Client: The target is an XRE family DNA-binding transcriptional regulator from Saccharopolyspora: MYWNLRLVAARRGIFTKGELQRLLTERGYELSDATTSRLWSHQPHSVKLSELDGFCTVLGCGVNELLSRKPATIPVPGDAAPASSRARGGDQ

The starting antibody Fv, numbered sequentially along each chain, is: VH: QVQLQQSGPEDVKPGASVKISCKASGYTESFDDLIFNWVKQSPGKGLEWLAHIYVAIDTAYNPSLKSRATLTVDKSSSTVYLELRSLTSEDSSVYYCARMELTDDSAYMAYWGQGTTVTVSS VL: DIVMTQTPSSLPVSLGDQASISCRSSQSIYTGPYVSKFEWYLQKPGQSPKLLIYKISNRASGVPDRFSGSGSGTDFTLKISRVEAEDLGIYYCFQIYGLRGTFGAGTKLELK

Folding the sequences together gives this model.
Amino acid sequence: MYWNLRLVAARRGIFTKGELQRLLTERGYELSDATTSRLWSHQPHSVKLSELDGFCTVLGCGVNELLSRKPATIPVPGDAAPASSRARGGDQ
Amino acid sequence: QVQLQQSGPEDVKPGASVKISCKASGYTESFDDLIFNWVKQSPGKGLEWLAHIYVAIDTAYNPSLKSRATLTVDKSSSTVYLELRSLTSEDSSVYYCARMELTDDSAYMAYWGQGTTVTVSS
Amino acid sequence: DIVMTQTPSSLPVSLGDQASISCRSSQSIYTGPYVSKFEWYLQKPGQSPKLLIYKISNRASGVPDRFSGSGSGTDFTLKISRVEAEDLGIYYCFQIYGLRGTFGAGTKLELK
Repeated sequence: MYWNLRLVAARRGIFTKGELQRLLTERGYELSDATTSRLWSHQPHSVKLSELDGFCTVLGCGVNELLSRKPATIPVPGDAAPASSRARGGDQ
Repeated sequence: QVQLQQSGPEDVKPGASVKISCKASGYTESFDDLIFNWVKQSPGKGLEWLAHIYVAIDTAYNPSLKSRATLTVDKSSSTVYLELRSLTSEDSSVYYCARMELTDDSAYMAYWGQGTTVTVSS
Repeated sequence: DIVMTQTPSSLPVSLGDQASISCRSSQSIYTGPYVSKFEWYLQKPGQSPKLLIYKISNRASGVPDRFSGSGSGTDFTLKISRVEAEDLGIYYCFQIYGLRGTFGAGTKLELK
């Protein structure tokens, strides 16, 4: 099981923990600095349902985007030629 | 001091490929947490954002590249690469790498490389 | 796609003048599913671009207080209270919307 919080956030233009925490606070979700840091920087052992609700609300995403059984893949540009089906990204 | 050192000028023929490097130094963060952007500037023209890499997380490309570009990294040398394929004269430009500064609540391109000139001539 | 309309394209000044540069975006920084950012850059002849302003109005480190940014939604302004010779060059506005960045076409600040 993979935790994709930073990927989902980055695709919404959120690159820092503080940006995400501010959005959570604006919507009435108060996570401690320690909790936010843990969920932002690591693969957590657990996540509370209230935390998932907050993330889905502020990021406009489904739980299935935050949690996956397969590693998140970097998208291949959708209008590329078929030969561009080769893997791409910064995982090297 | 944070520095970005880019590879030297490239003079190539149409249809060739080029791979531009950007070596980061002087940073205290993990390399995996760095975010780089590539910016193109054609002669006598303005700036065009090309691509972004959040090293361990994600990449994104300007559709104008038509899938001709690939971003890669070498973590052992703190280097990001931009590969451009199927070059035409329209690709003749200066290519900048820029690294984002991340503060508590913002991210912006604070650090810039010196630029790499690519000339595509028949 | 975001269109950044930057005016004027050229701004001739005398040293000590006030200068004002406008940028209008086709996409509000406050609408849609993505967080958006707005910045100003200066490129002097023969140099790499340098960040001047981030988050609309915050001066980057080392940027003099004669530079100020303002605006909201789709309309943004960079002002220089007293132009100095080191301020000459091309100014670009820049918007990040989600994963995409778009520069304005540039404004050349030059001596009359």

Consultant: All structures and effects discussed here are computed predictions for the binding interface, not measurements.

Client: What does heavy-chain Y61F do?

Consultant: It is predicted to be neutral. The pose shifts, but this CDR-H2 position has no stable target contact with or without the hydroxyl. The starting design remains the incumbent.

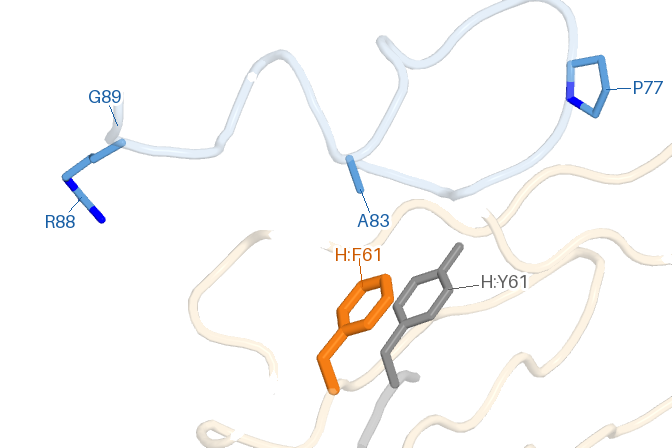
Heavy-chain Y61F, with the old side chain gray, the new one orange, and target Pro77, Ala83, Arg88 and Gly89 blue. Here and below, any dashes link polar atoms that lie close in one sampled model; the text goes by what most predictions agree on, which may be fewer bonds.

Client: And light-chain V35I?

Consultant: The modelled interface is no better or worse. Both residues make a backbone hydrogen bond from CDR-L1 to target Arg12 and pack against Ile14. Isoleucine also reaches Gly13 and Glu19, without earning a place in the incumbent.

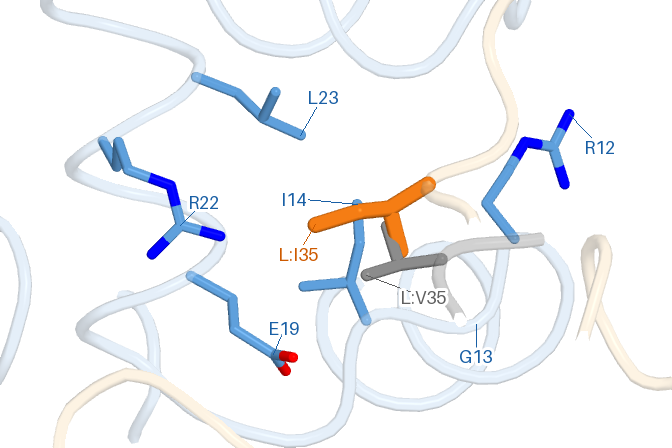
Light-chain V35I amid target Arg12, Gly13, Ile14 and Glu19.

Client: What about heavy-chain D33N?

Consultant: Predicted binding holds steady. In CDR-H1, a salt bridge to target Arg6 becomes a hydrogen bond, suggesting that a neutral polar partner suffices. Aspartate stays.

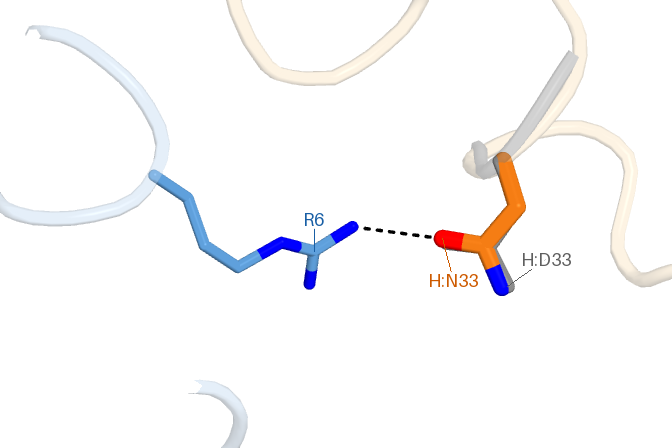
Heavy-chain D33N beside target Arg6, with the old binder overlaid on the new pose.

Client: Light-chain P33L?

Consultant: This is predicted to be neutral too. Either residue only grazes target Arg12, so the incumbent keeps its CDR-L1 proline.

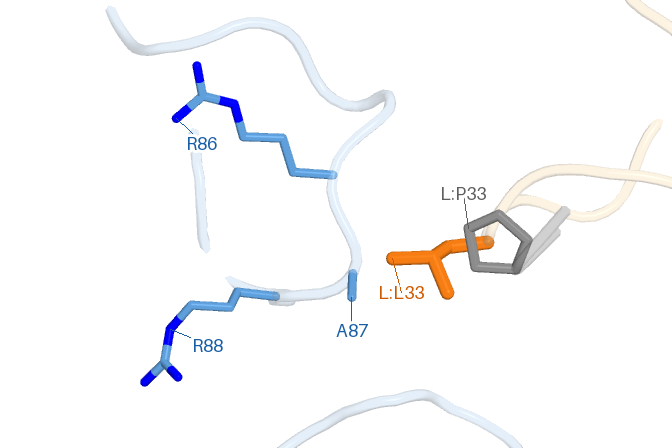
Light-chain P33L with target Arg86, Ala87 and Arg88.

Client: How does heavy-chain Y54R + heavy-chain Y61P + light-chain V35T fare?

Consultant: The modelled interface deteriorates sharply, and the candidate is dropped. Heavy-chain Tyr54 normally rests against target Ala10 and Phe15, and light-chain Val35 against Ile14, while heavy-chain Tyr61 has no stable contact. Charged or polar replacements may suit those nonpolar surfaces poorly, and proline could strain the loop, but no reliable pose emerges to identify a cause.

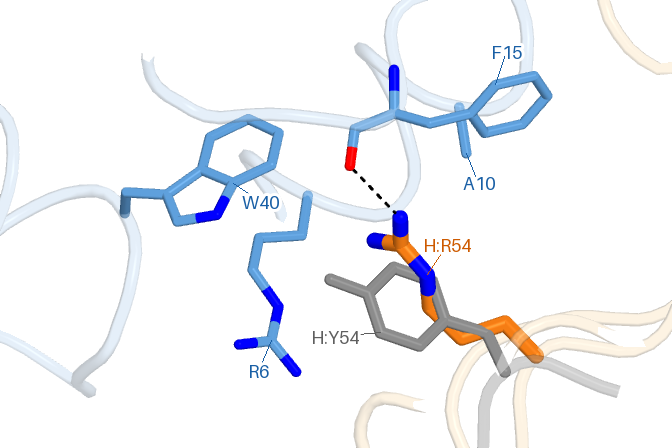
Heavy-chain Y54R with target Arg6, Ala10, Phe15 and Trp40.

Client: What happens with heavy-chain V55I?

Consultant: Binding is expected to stay about level. Neither side chain engages the target consistently from this CDR-H2 position, and the incumbent stands.

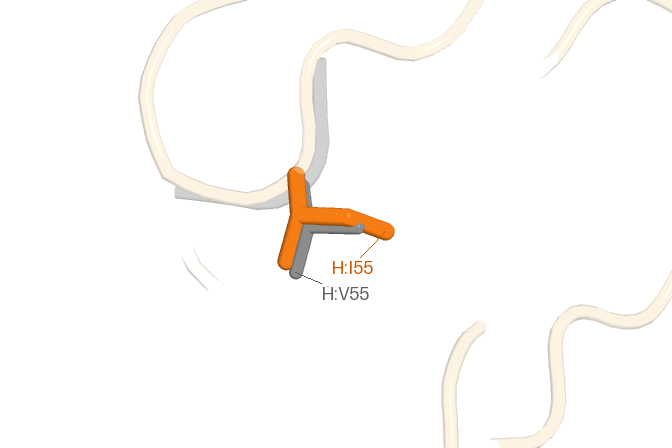
Heavy-chain V55I, with the old binder overlaid on the new pose and no target residue close enough to draw.

Client: And light-chain G98Q?

Consultant: It is predicted to be neutral and is not kept. The CDR-L3 glycine brushes target Arg11, Arg12 and Gly13, whereas glutamine finds no lasting partner. Those glancing contacts seem to matter little.

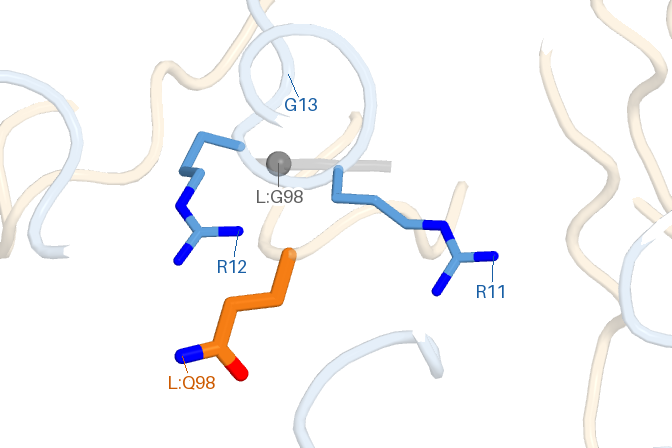
Light-chain G98Q near target Arg11, Arg12 and Gly13.

Client: What of heavy-chain I57F + heavy-chain D105N + light-chain K37N?

Consultant: That is predicted to diminish binding greatly, so the incumbent stays. Heavy-chain Ile57 packs against target Arg6 and Leu7, and heavy-chain Asp105 skims Thr16, Gly18 and Glu19. Light-chain Lys37 hydrogen-bonds to the Gly13 backbone and pairs with Glu19, a salt bridge asparagine cannot make. That loss or the bulkier phenylalanine could be responsible, but the candidate's pose is too uncertain to tell.

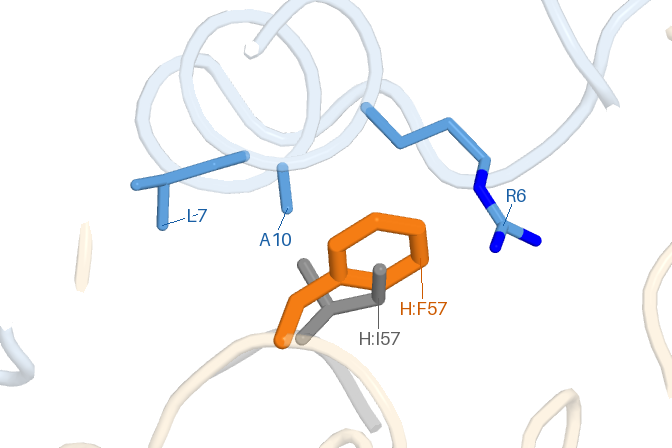
Heavy-chain I57F with target Arg6, Leu7 and Ala10, the variant overlaid on the earlier pose.

Client: Heavy-chain H52F + heavy-chain Y54R + light-chain Y34R?

Consultant: The combination is predicted to be strongly deleterious and is discarded. It has no dependable pose. In the incumbent, heavy-chain His52 and Tyr54 lie against target Phe15, and light-chain Tyr34 against Arg12. Arginines could be repelled by this arginine-rich face. Y54R recurs in a large loss, though again not alone.

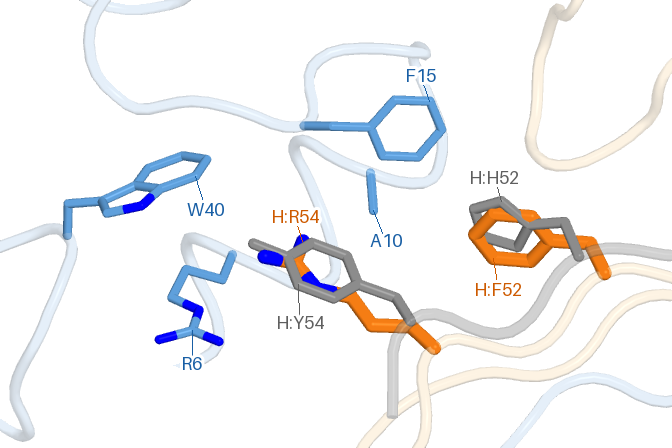
Heavy-chain Y54R + H52F with target Arg6, Ala10, Phe15 and Trp40.

Client: How about heavy-chain I35Y + Y61V + D105N?

Consultant: The modelled interface deteriorates, leaving the incumbent in place. Of the replaced residues, only heavy-chain Ile35 makes firm contact, with target Phe15. Tyrosine might crowd that spot, but without a trustworthy pose this remains a guess.

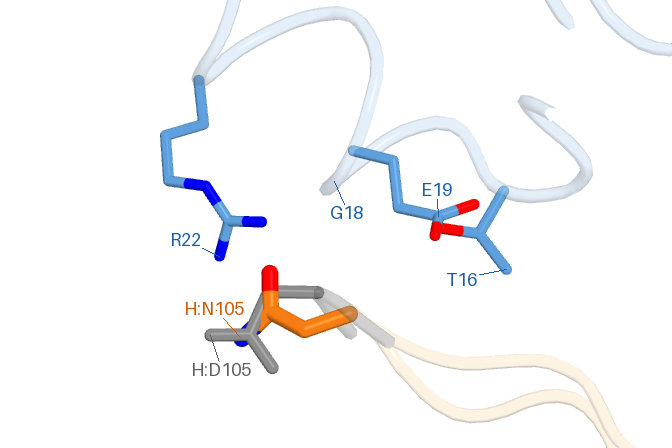
Heavy-chain D105N with target Thr16, Gly18, Glu19 and Arg22.

Client: What does heavy-chain T103E + light-chain K37R + light-chain L99T give?

Consultant: It is predicted to be beneficial and becomes the incumbent. Light-chain Arg37 keeps lysine's bonds to target Gly13 and Glu19, and its broader side chain also packs against Phe15. Light-chain residue 99 moves from target Ala10 and Arg11 to Phe15, which heavy-chain Met100 now touches too. Heavy-chain residue 103 still only grazes Thr16. Fuller enclosure of Phe15 plausibly helps, though no single edit can take the credit.

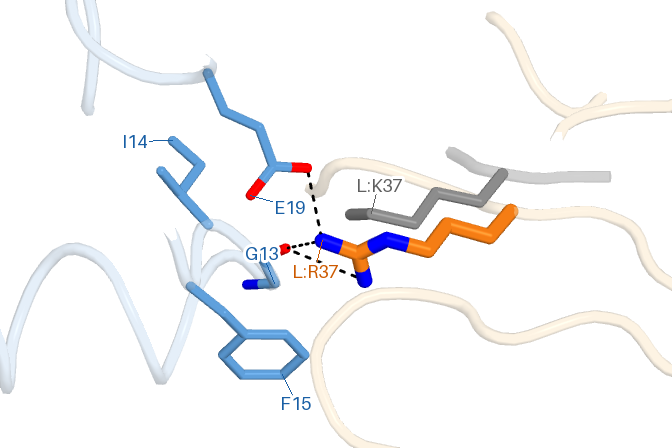
Light-chain K37R with target Gly13, Ile14, Phe15 and Glu19.

Client: And heavy-chain E103N on that background?

Consultant: Predicted binding is essentially unchanged. Both side chains merely skim target Thr16, so charge seems unimportant at this CDR-H3 position. Glutamate stays.

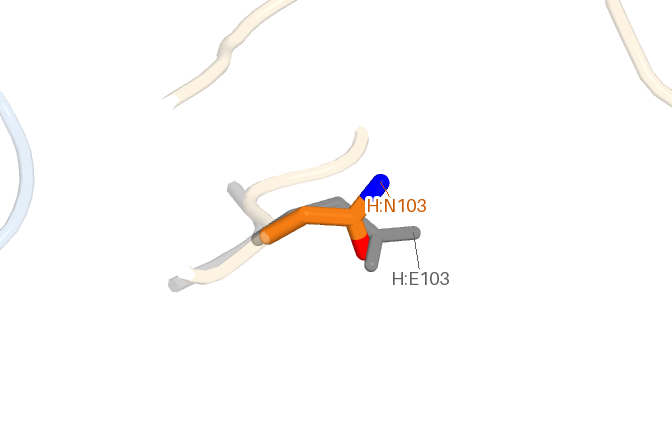
Heavy-chain E103N, with no target residue close enough to draw.

Client: Heavy-chain D104Y?

Consultant: It is predicted to be neutral and is not adopted. Backbone hydrogen bonds to target Thr16 and Gly18 persist, and tyrosine adds packing against Gly18 and a hydrogen bond to Gln21. However, the backbone bond to Glu19 disappears, as does some packing elsewhere, so gains and losses may cancel.

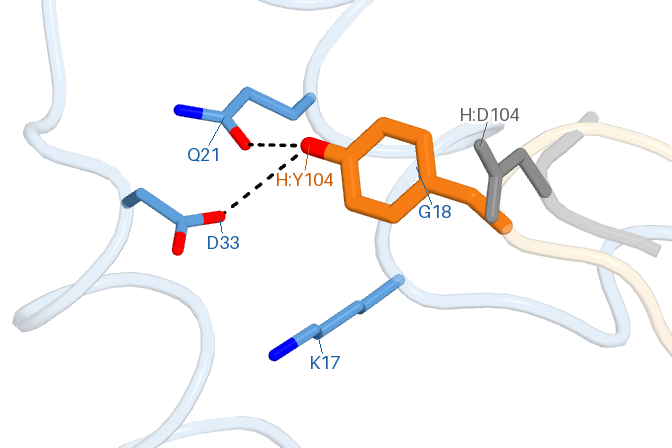
Heavy-chain D104Y with target Lys17, Gly18, Gln21 and Asp33.

Client: What about heavy-chain I53F + A56M + Y61L?

Consultant: The modelled interface neither improves nor deteriorates appreciably, and the incumbent holds. Heavy-chain Ile53 packs against target Pro75, and Ala56 brushes Ile74 and Pro75. None of the replacements makes a stable contact, while CDR-H3 trades some contacts for others. Touching this stretch of the target seems dispensable.

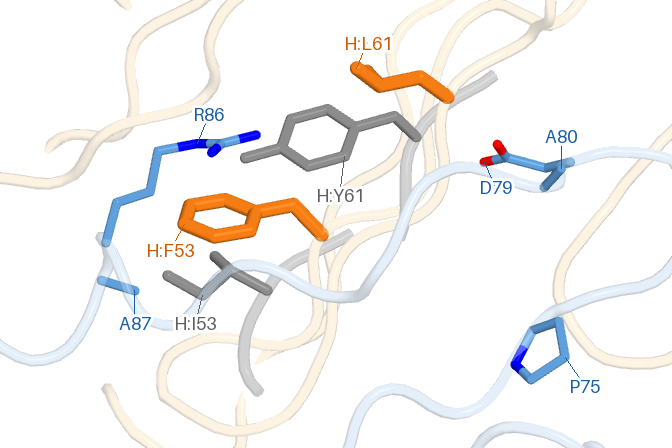
Heavy-chain Y61L + I53F with target Pro75, Asp79, Ala80, Arg86 and Ala87.

Client: How does light-chain G32Y do?

Consultant: The modelled interface improves, making this the incumbent. Glycine has no stable contact, whereas tyrosine packs against target Arg27 and hydrogen-bonds to the Thr57 backbone. Neighbouring light-chain Pro33 settles against target Arg12, Leu59 and Gly60. A long aromatic side chain with a polar tip apparently extends CDR-L1's reach, outweighing lost packing between light-chain Tyr34 and target Arg11, and between light-chain Thr99 and target Phe15.

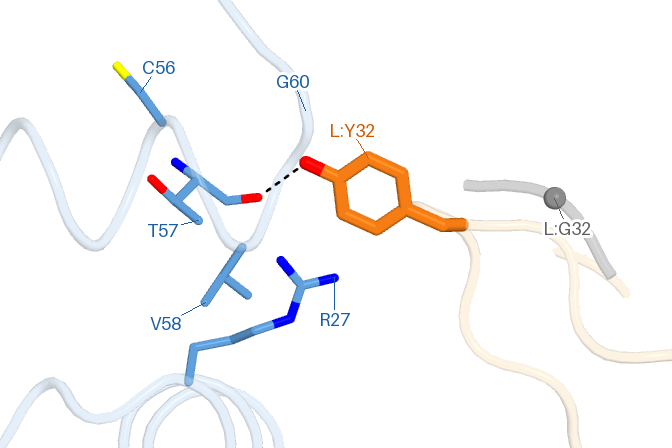
Light-chain G32Y with target Arg27, Cys56, Thr57, Val58 and Gly60.

Client: And light-chain I96L?

Consultant: This edit is predicted to boost binding and joins the incumbent. The CDR-L3 isoleucine makes no consistent contact, but leucine packs against target Phe15, probably because branching farther from the backbone fits the ring better. In the shifted pose, heavy-chain Tyr54 also gains a hydrogen bond to the Phe15 backbone.

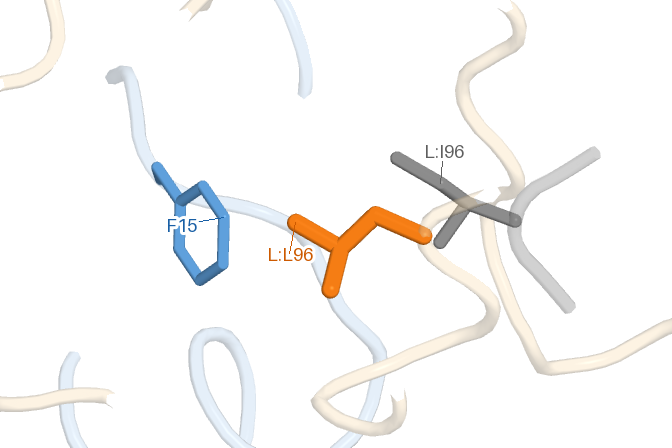
Light-chain I96L beside target Phe15.

Client: What does heavy-chain Y54F + E101K + D104Y do?

Consultant: Together they are predicted to be neutral, so the incumbent stays. Heavy-chain Phe54 keeps the packing against target Ala10 and Phe15 but loses the hydrogen bonds to Arg6 and the Phe15 backbone. Residue 101 has no lasting contact either way, and Tyr104 again reaches target Gln21 while giving up Glu19. The ring at 54 may matter more than its hydroxyl, though the edits could offset one another.

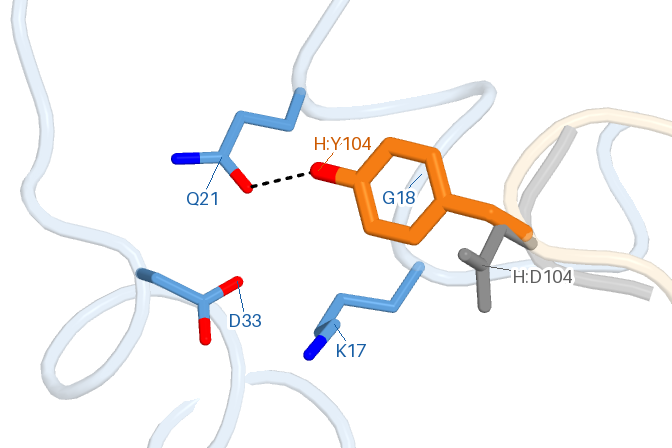
Heavy-chain D104Y with target Lys17, Gly18, Gln21 and Asp33.

Client: Which design comes out best overall?

Consultant: The incumbent carrying heavy-chain T103E and light-chain G32Y + K37R + I96L + L99T. It is predicted to bind far better than the start, with a confidently modelled interface: VH: QVQLQQSGPEDVKPGASVKISCKASGYTESFDDLIFNWVKQSPGKGLEWLAHIYVAIDTAYNPSLKSRATLTVDKSSSTVYLELRSLTSEDSSVYYCARMELEDDSAYMAYWGQGTTVTVSS VL: DIVMTQTPSSLPVSLGDQASISCRSSQSIYTYPYVSRFEWYLQKPGQSPKLLIYKISNRASGVPDRFSGSGSGTDFTLKISRVEAEDLGIYYCFQLYGTRGTFGAGTKLELK

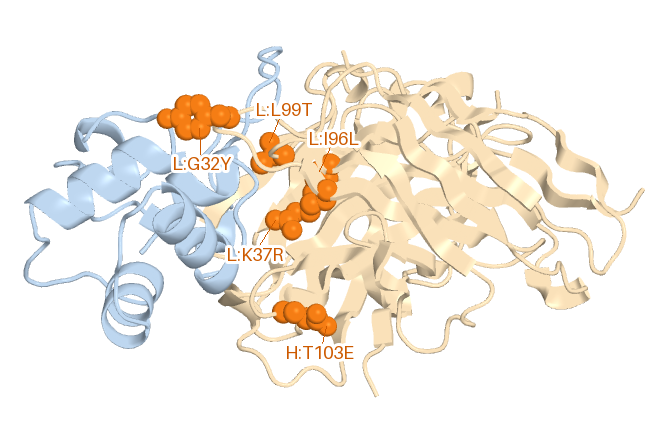
The whole final complex, with the target pale blue, the binder pale orange and side chains that differ from the start as orange spheres.

Client: So what does this target want from a binder?

Consultant: The predictions favor enclosing target Phe15 with nonpolar and aromatic surfaces, here heavy-chain Ile35, His52, Tyr54 and Met100 and light-chain Leu96. They also favor light-chain Arg37, which touches that ring while bonding to target Gly13 and Glu19, and light-chain Tyr32, which extends the interface to Arg27 and Thr57.

Around that core, the modelled target arginines meet acidic partners: heavy-chain Asp33 for Arg6, where asparagine also serves, Asp58 for Arg11 and Asp105 for Arg22. Light-chain 35 and heavy-chain 104 hydrogen-bond through their backbones and tolerate some side-chain variation.

The predictions argue against combinations that put arginine at heavy-chain 54, enlarge heavy-chain Ile35 or Ile57, or remove the charge at light-chain 37 or heavy-chain 105, though none of these is tested alone. Little is expected from peripheral edits at heavy-chain 55, 61 or 103.